Biochemist: The target is a DUF2383 domain-containing protein from Gemmataceae.

Target sequence: MQKTAKNCDVDALNQLLKGEISAVETYEQAIEKFAGKPGASDLRRIRDEHVHAVSTLKHRVTQFGGEPTTSSGTWGTFAGAVTGTAKVIGPDTVISALKKGEEHGISEYEAAIANADVNQECKVMFRSEFLPNCRRHITELEGLAKS

Starting minibinder: MDRTEVISRFLRENKGPEAERLAEIMLRVLEAMPPSDDPEDREERRAMKRTVRRELARLRRERRAQ

Modelled complex:
């Protein structure tokens, strides 16, 4: 399995996977703060798109002979805990934090696309689906902040 | 964009007292997080702590100067 299937940098895919698990956890905290308020359904839809990315990246890591991470790592634990505990953080601050997370995700997908050791089929998926999704999420979040 | 830079920019986008309280929360969270066996995670956590401490010190200086 490892020798014949390995044509992709599994650690790079796992970094993206850690980021997407972190996004799911952070959005779940944000959804709780927006319960019963305008924008909650948009946040749930965005969270679900990140859940899809988690599932897809887990499959790709396994496909290339790696072990999918199950943890959001230091950043994910930090981001989720901060979002969940901050009574001083209002809705606009939560939206700003989610936007920063999406910007970080964009930079990670751009790095993966530039990485010569990442599989081309994966890069097509990043360019055609995941990167545009992150950019759209930012636009949607900006819309929520204005309403 | 580096994760410590994300923290710094986020704190600078908030107004003084709110940013100071947020920085204090961030530091408490980082201090409570369990240790990791991964050297890269340990270094990332240390870098994040340094960044939050630096920003908190800055925010406190700015508050006292007003």
């Amino acid at each position: 399995m490892q020798k014949t299937a390995k044509n992709c940098d599994v650690d790079a895919l796992n970094q993206l996977l850690k980021g997407e698990i972190s996004a799911v956890e952070t959005y779940e905290q944000a959804i709780e703060k927006f319960a019963g308020k305008p924008g909650a359904s948009d946040l749930r839809r965005i969270r679900d798109e990140h859940v899809h990315a988690v599932s897809t990246l887990k499959h790709r890591v396994t496909q290339f002979g790696g072990e999918p991470t199950t943890s959001s790592g230091t950043w994910g634990t930090f981001a989720g805990a901060v979002t969940g505990t901050a009574k001083v953080i209002g809705p606009d601050t939560v939206i700003s934090a989610l936007k920063k997370g999406e910007e970080h995700g964009i930079s990670e997908y751009e790095a993966a696309i530039a990485n010569a050791d990442v599989n081309q089929e994966c890069k097509v998926m990043f360019r055609s689906e995941f990167l545009p999704n992150c950019r759209r999420h930012i636009t949607e979040l900006e819309g929520l902040a204005k309403s | 964009m580096d994760r410590t830079e994300v923290i710094s920019r986020f704190l600078r986008e908030n107004k003084g007292p709110e940013a100071e309280r947020l920085a204090e929360i961030m530091l408490r969270v980082l201090e409570a997080m369990p240790p990791s066996d991964d050297p890269e995670d340990r270094e990332e956590r240390r870098a994040m702590k340094r960044t939050v401490r630096r920003e908190l010190a800055r925010l406190r200086r700015e508050r006292r100067a007003q």

Structural biologist: All the structures and binding outcomes here are computed, not measured.

Biochemist: In the first round, does the binder's Val29→Ala variant outperform the starting sequence?

Structural biologist: No, they are predicted to bind alike. Val29, in the binder's second helix, packs against target Phe78, Ala81 and Val82. Alanine only grazes the last two, but new contacts from binder Ile25 and Arg45 may compensate. The starting design remains the parent sequence, our best so far.

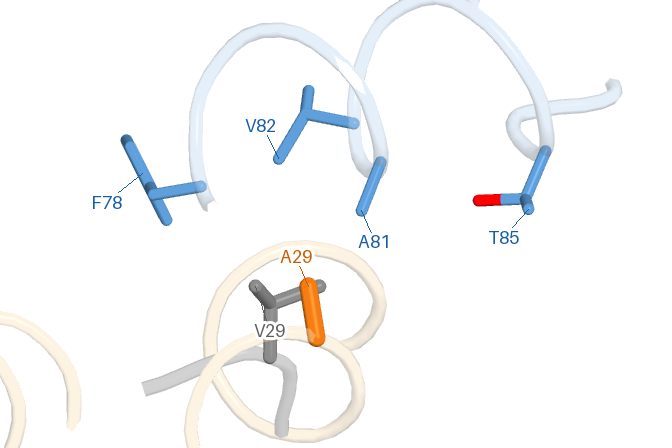
Val29→Ala near target Phe78, Ala81 and Val82, with the old side chain gray, the new one orange and target residues blue. Only one of the repeated predictions is pictured each time, with dashes for its possible hydrogen bonds; only those that persist from model to model count as bonds in the text.

Biochemist: Should Arg45→Leu go into affinity maturation?

Structural biologist: It's optional, as predicted binding seems unaffected. In the binder's third helix, leucine packs on target Thr74, which arginine only brushes. That extra contact apparently adds little, and we keep arginine.

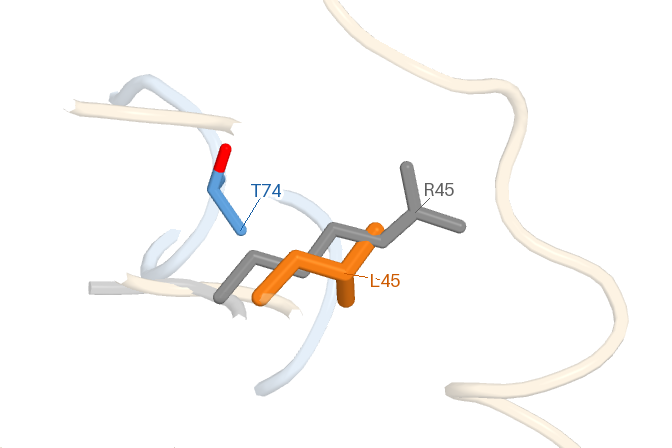
Arg45→Leu beside target Thr74.

Biochemist: How does Val29→Trp look for binding?

Structural biologist: Poor; predicted binding deteriorates, and no reliable pose emerges. The bulky indole probably cannot fit where valine meets target Phe78, Ala81 and Val82. Valine stays.

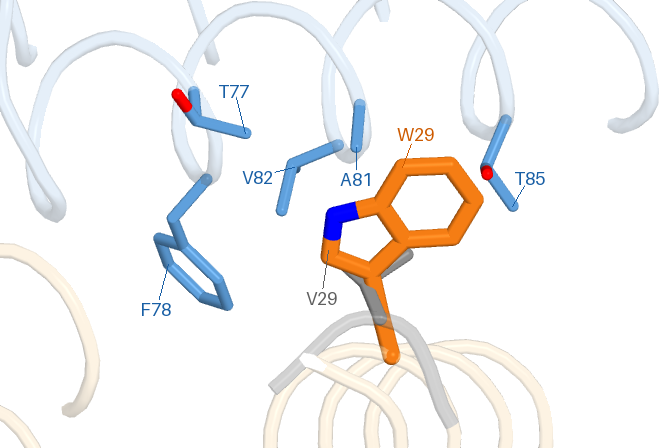
Val29→Trp among target Thr77, Phe78, Ala81 and Val82.

Biochemist: Does Leu30→Lys beat the parent sequence?

Structural biologist: No, it is predicted to underperform, and its placement is uncertain. Leu30, in the second helix, rests on target Phe78. Burying a charge against that ring is likely costly, so we retain leucine.

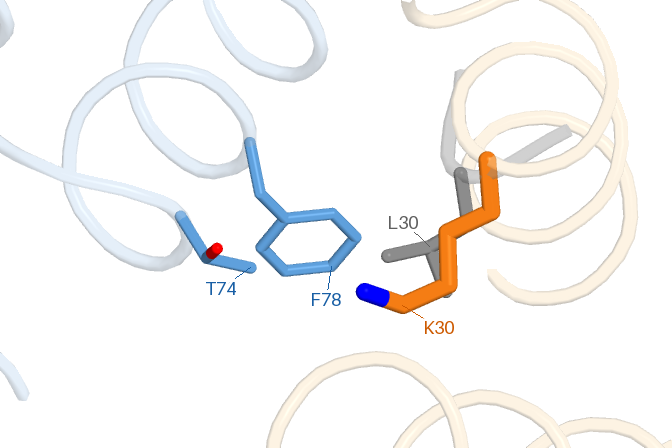
Leu30→Lys, overlaid on the earlier pose, with target Thr74 and Phe78.

Biochemist: Should we take Ile7→Val/Phe10→Ile/Leu30→Gly forward?

Structural biologist: No; it seems to undermine predicted binding and gives no dependable pose. In the binder's first helix, Ile7 covers target Trp75 and Phe78, while Phe10 lies on target Thr93, Ser96 and Ala97. Each mutation removes hydrophobic bulk, and glycine may also loosen the second helix, but I can't separate their effects.

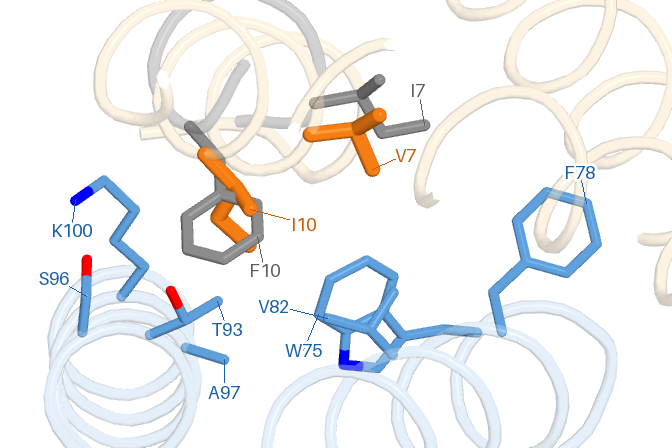
Ile7→Val and Phe10→Ile with target Trp75, Phe78, Thr93, Ser96 and Ala97.

Biochemist: What about Phe10→Val/Met26→Leu?

Structural biologist: Poor; binding is expected to weaken, and the model cannot settle on a pose. Valine may fall short of the surface Phe10 covers, while leucine may fit target Phe78 and Val82 less well than the binder's flexible Met26. Either could be responsible, and we keep neither.

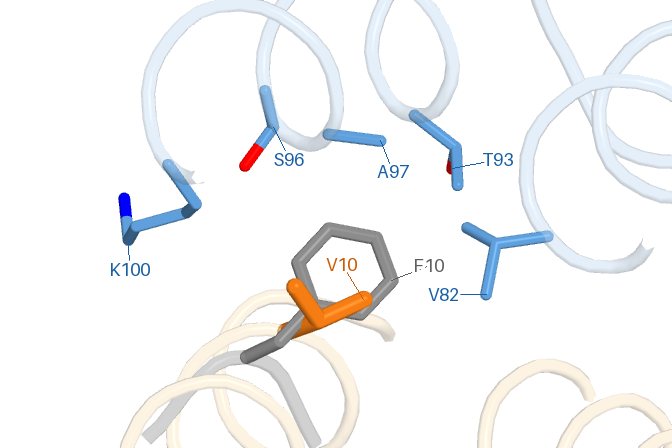
Phe10→Val near target Thr93, Ser96, Ala97 and Lys100.

Biochemist: Does Arg9→Glu/Asn14→Leu outperform the parent sequence?

Structural biologist: Yes, in the predictions it does. Arg9, in the binder's first helix, puts a positive charge near target Lys100, and glutamate turns that repulsion into a salt bridge. In the following loop, leucine packs on target Thr93, which asparagine hardly reaches. Both plausibly help, and the pair enters the parent sequence.

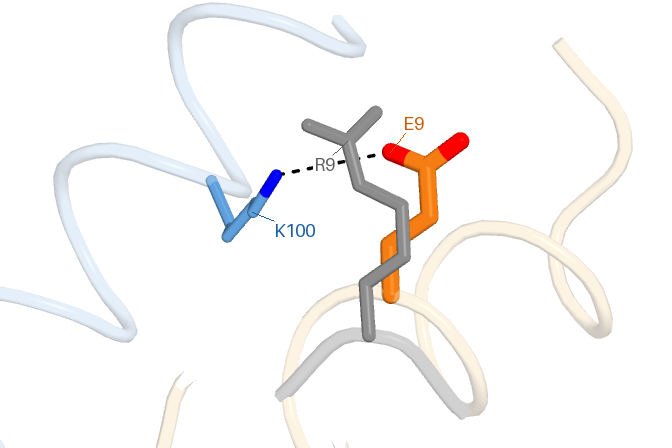
Arg9→Glu beside target Lys100.

Biochemist: Is Ile7→Tyr/Glu18→Ser worth adopting?

Structural biologist: No; it seems to hurt predicted binding, with no trustworthy pose. Tyrosine may crowd target Trp75 and Phe78, where isoleucine fits. Glu18, in the binder's second helix, only skims target Thr93, so I suspect the tyrosine, though this round doesn't isolate it.

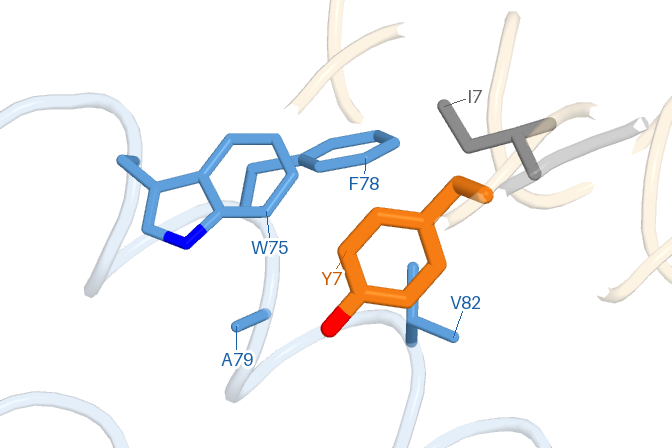
Ile7→Tyr with target Trp75, Phe78, Ala79 and Val82.

Biochemist: How does Ile25→Ala look?

Structural biologist: Unremarkable, with predicted binding about the same. This second-helix isoleucine lightly touches target Val82 and Val88, and alanine still packs on Val88. Binder Glu18 also gains a hydrogen bond to target Thr93. Bulk seems dispensable at position 25, but the parent sequence stands.

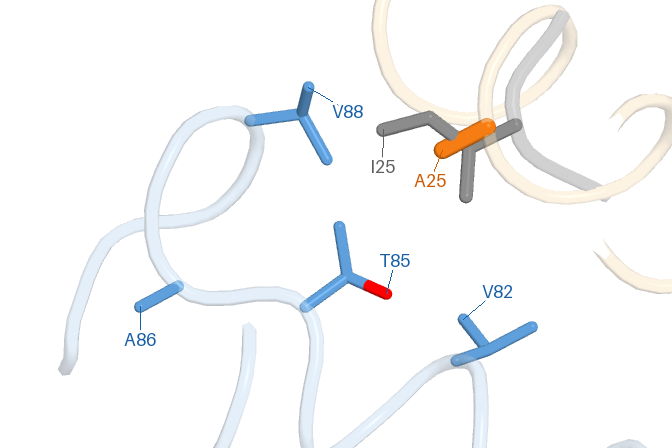
Ile25→Ala near target Val82, Thr85, Ala86 and Val88.

Biochemist: Does Arg3→His bind better than the parent sequence?

Structural biologist: Yes, it is predicted to, and we carry it forward. Both side chains, early in the first helix, pack on target Trp75 and His104. A compact ring may suit those aromatic neighbors, but the contacts don't explain the gain: arginine's hydrogen bond to His104 disappears, and binder Glu13 approaches the like charge of target Glu103.

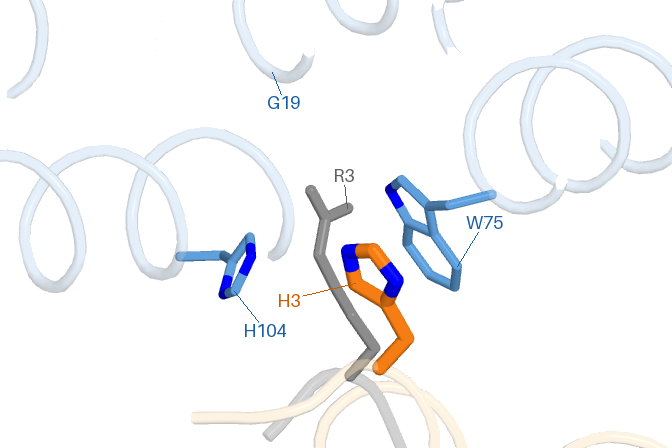
Arg3→His with target Trp75 and His104.

Biochemist: Should Arg21→Lys/Leu30→Phe/Glu44→Gln go into the next round?

Structural biologist: No; the set seems to weaken modelled binding. Binder position 21, in the second helix, trades target Val88 for Ile89, and Ile25 loses target Ala86. Phe30 still meets target Phe78, while Gln44, in the third helix, makes only glancing contact, as glutamate does. The second helix may sit less well, but no single culprit stands out.

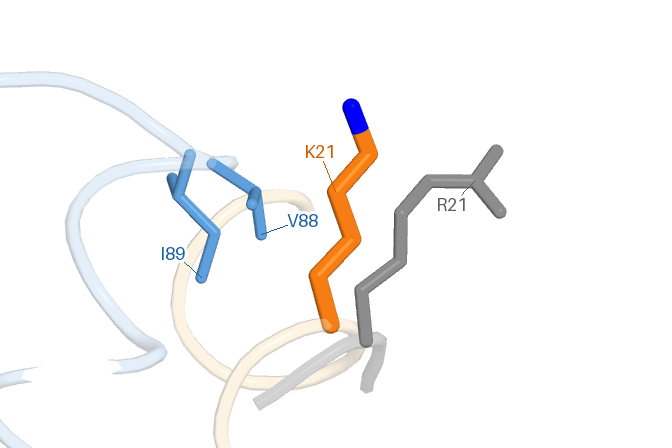
Arg21→Lys beside target Val88 and Ile89.

Biochemist: How does Ile7→Leu fare?

Structural biologist: Poorly; computed binding deteriorates, so isoleucine stays. Leucine still packs on target Trp75 and Phe78, and the binder even gains hydrogen bonds elsewhere, so the contacts offer no clear reason. Since the two residues are isomers, I infer that shape matters here, which also fits the valine and tyrosine variants.

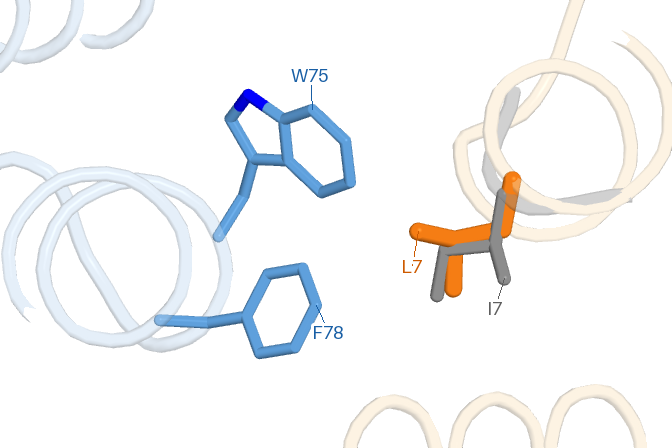
Ile7→Leu against target Trp75 and Phe78.

Biochemist: Does Val29→Asn outperform the parent sequence?

Structural biologist: No, it is predicted to bind far worse, and we drop it. Asparagine leaves target Phe78, Ala81 and Val82 for Thr77. The pose shifts, and binder Leu22 and Ile25 lose target Ile89 and Ala86, respectively. Taken with alanine and tryptophan, this suggests the site wants something small and nonpolar.

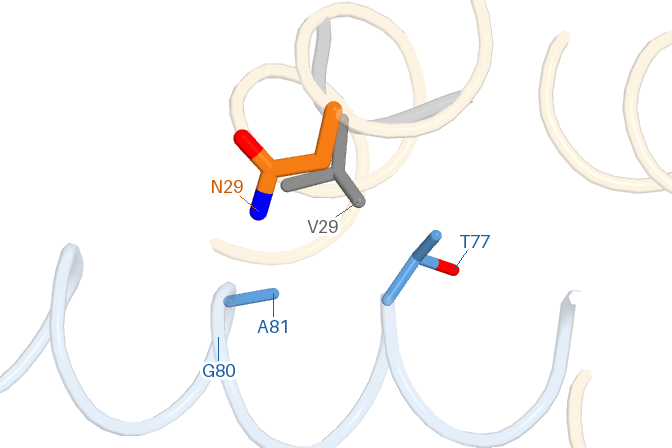
Val29→Asn with target Thr77, Gly80 and Ala81, the old binder overlaid on the new pose.

Biochemist: Should Phe10→Leu/Asp41→Glu go into affinity maturation?

Structural biologist: Yes; it seems to boost predicted binding, so both join the parent sequence. Leu10 keeps target Ser96 and Ala97 but gives up Lys100, against which binder Glu9 now packs. In the third helix, Asp41 scarcely reaches target Thr74. The longer glutamate packs on it, hydrogen-bonds to its side chain and backbone, and forms a salt bridge with target Lys18. That extra reach is a plausible cause, although leucine may contribute.

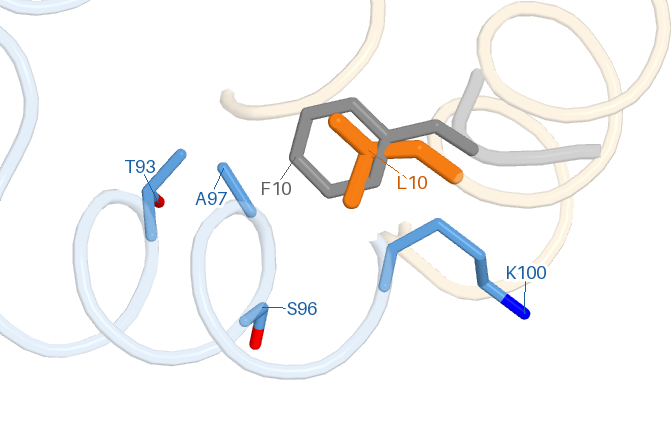
Phe10→Leu near target Ser96, Ala97 and Lys100.

Biochemist: How does Glu18→Val look for binding?

Structural biologist: Unremarkable; the prediction hardly moves. Valine packs on target Thr93 where glutamate only brushes it, but that small contact seems insufficient by itself. The parent sequence is unchanged.

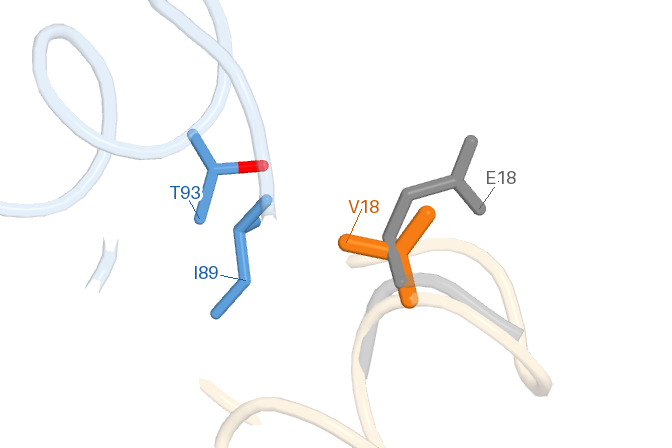
Glu18→Val beside target Ile89 and Thr93.

Biochemist: Does Val6→Glu/Glu44→Gln beat the parent sequence?

Structural biologist: No, it falls far behind in predicted binding. Val6, in the binder's first helix, nestles against target Trp75, Lys100 and His104. Glutamate gains a hydrogen bond to His104 but loses Lys100, and binder Met1 and Glu9 lose packing too. Gln44 just grazes target Thr74 and Trp75, as before. I suspect the cost of burying a charge at position 6, though Gln44 appears in an earlier weaker variant as well. We keep neither.

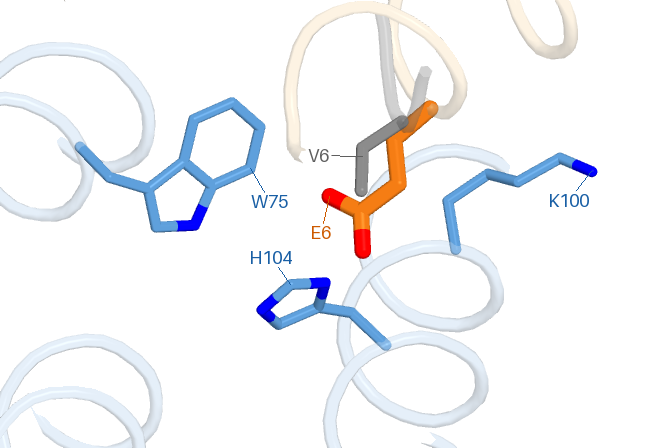
Val6→Glu among target Trp75, Lys100 and His104.

Biochemist: Should we adopt Glu18→Val/Ala32→Glu/Glu44→Leu?

Structural biologist: Yes; the combination seems to improve predicted binding and becomes the parent sequence. Val18 again packs on target Thr93, and position 32, in the second helix, has no consistent target contact either way. Leu44 turns a glancing touch into packing on target Thr74, whose methyl group suits a nonpolar partner. Since Val18 alone is neutral, leucine is the likeliest contributor, but it isn't isolated.

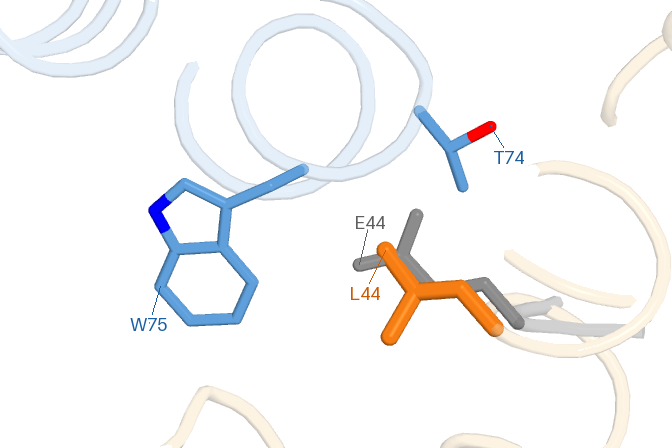
Glu44→Leu beside target Thr74 and Trp75.

Biochemist: How does Asp2→Ser/Ile25→Arg/Leu44→Thr look?

Structural biologist: Very poor; predicted binding deteriorates sharply, and we discard it. Position 2, at the binder's N-terminus, only skims target His104 either way, and Thr44 still packs on target Thr74. Arg25 loses isoleucine's packing on target Thr85 and Val88, and binder Val18 comes away from target Thr93. Since alanine is tolerated at 25, a long, charged side chain may be the problem, though the other mutations could share the blame.

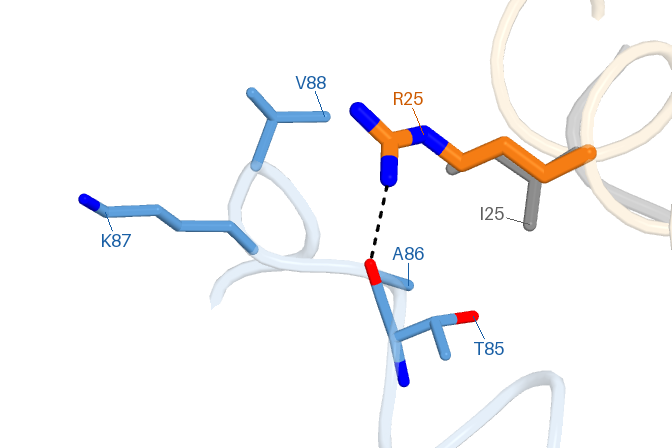
Ile25→Arg near target Thr85, Ala86, Lys87 and Val88.

Biochemist: Which design comes out best overall?

Structural biologist: The one carrying Arg3→His/Arg9→Glu/Phe10→Leu/Asn14→Leu/Glu18→Val/Ala32→Glu/Asp41→Glu/Glu44→Leu. It is predicted to bind far better than the start, with a confidently modelled interface.

Its sequence is: MDHTEVISELLRELKGPVAERLAEIMLRVLEEMPPSDDPEERELRRAMKRTVRRELARLRRERRAQ

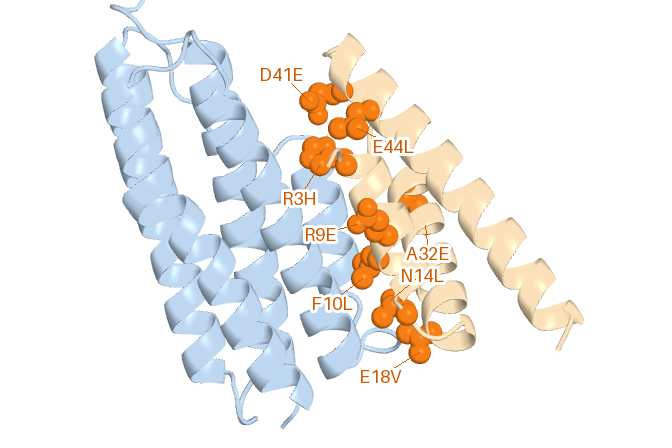
The whole final complex, with the target pale blue, the binder pale orange and side chains that differ from the start as orange spheres.

Biochemist: So what does this target want from a binder?

Structural biologist: The predictions favor a closely fitted hydrophobic core over target Trp75, Phe78, Ala81 and Val82, supplied by binder Val6, Ile7, Met26, Val29, Leu30, Met33 and Met48. Position 7 does best as isoleucine, and 29 as something small and nonpolar. Next to that core, they favor binder His3 against target Trp75 and His104, Leu10 on target Ser96 and Ala97, and Leu14 on target Thr93.

Around the edge, they favor acids at binder positions 9 and 13 for target Lys100, a glutamate at 41 to reach target Lys18 and Thr74, and leucine at 44 on that same threonine. Several of these preferences rest on mutations made together.

They disfavor a large or polar residue at binder position 29 and lysine at 30 and, less certainly, a charge at 6 or 25 or a β-branched residue at 10. Extra packing at the rim, as at 18 or 45, earns little alone, and a new hydrogen bond is unlikely to make up for a disturbed core.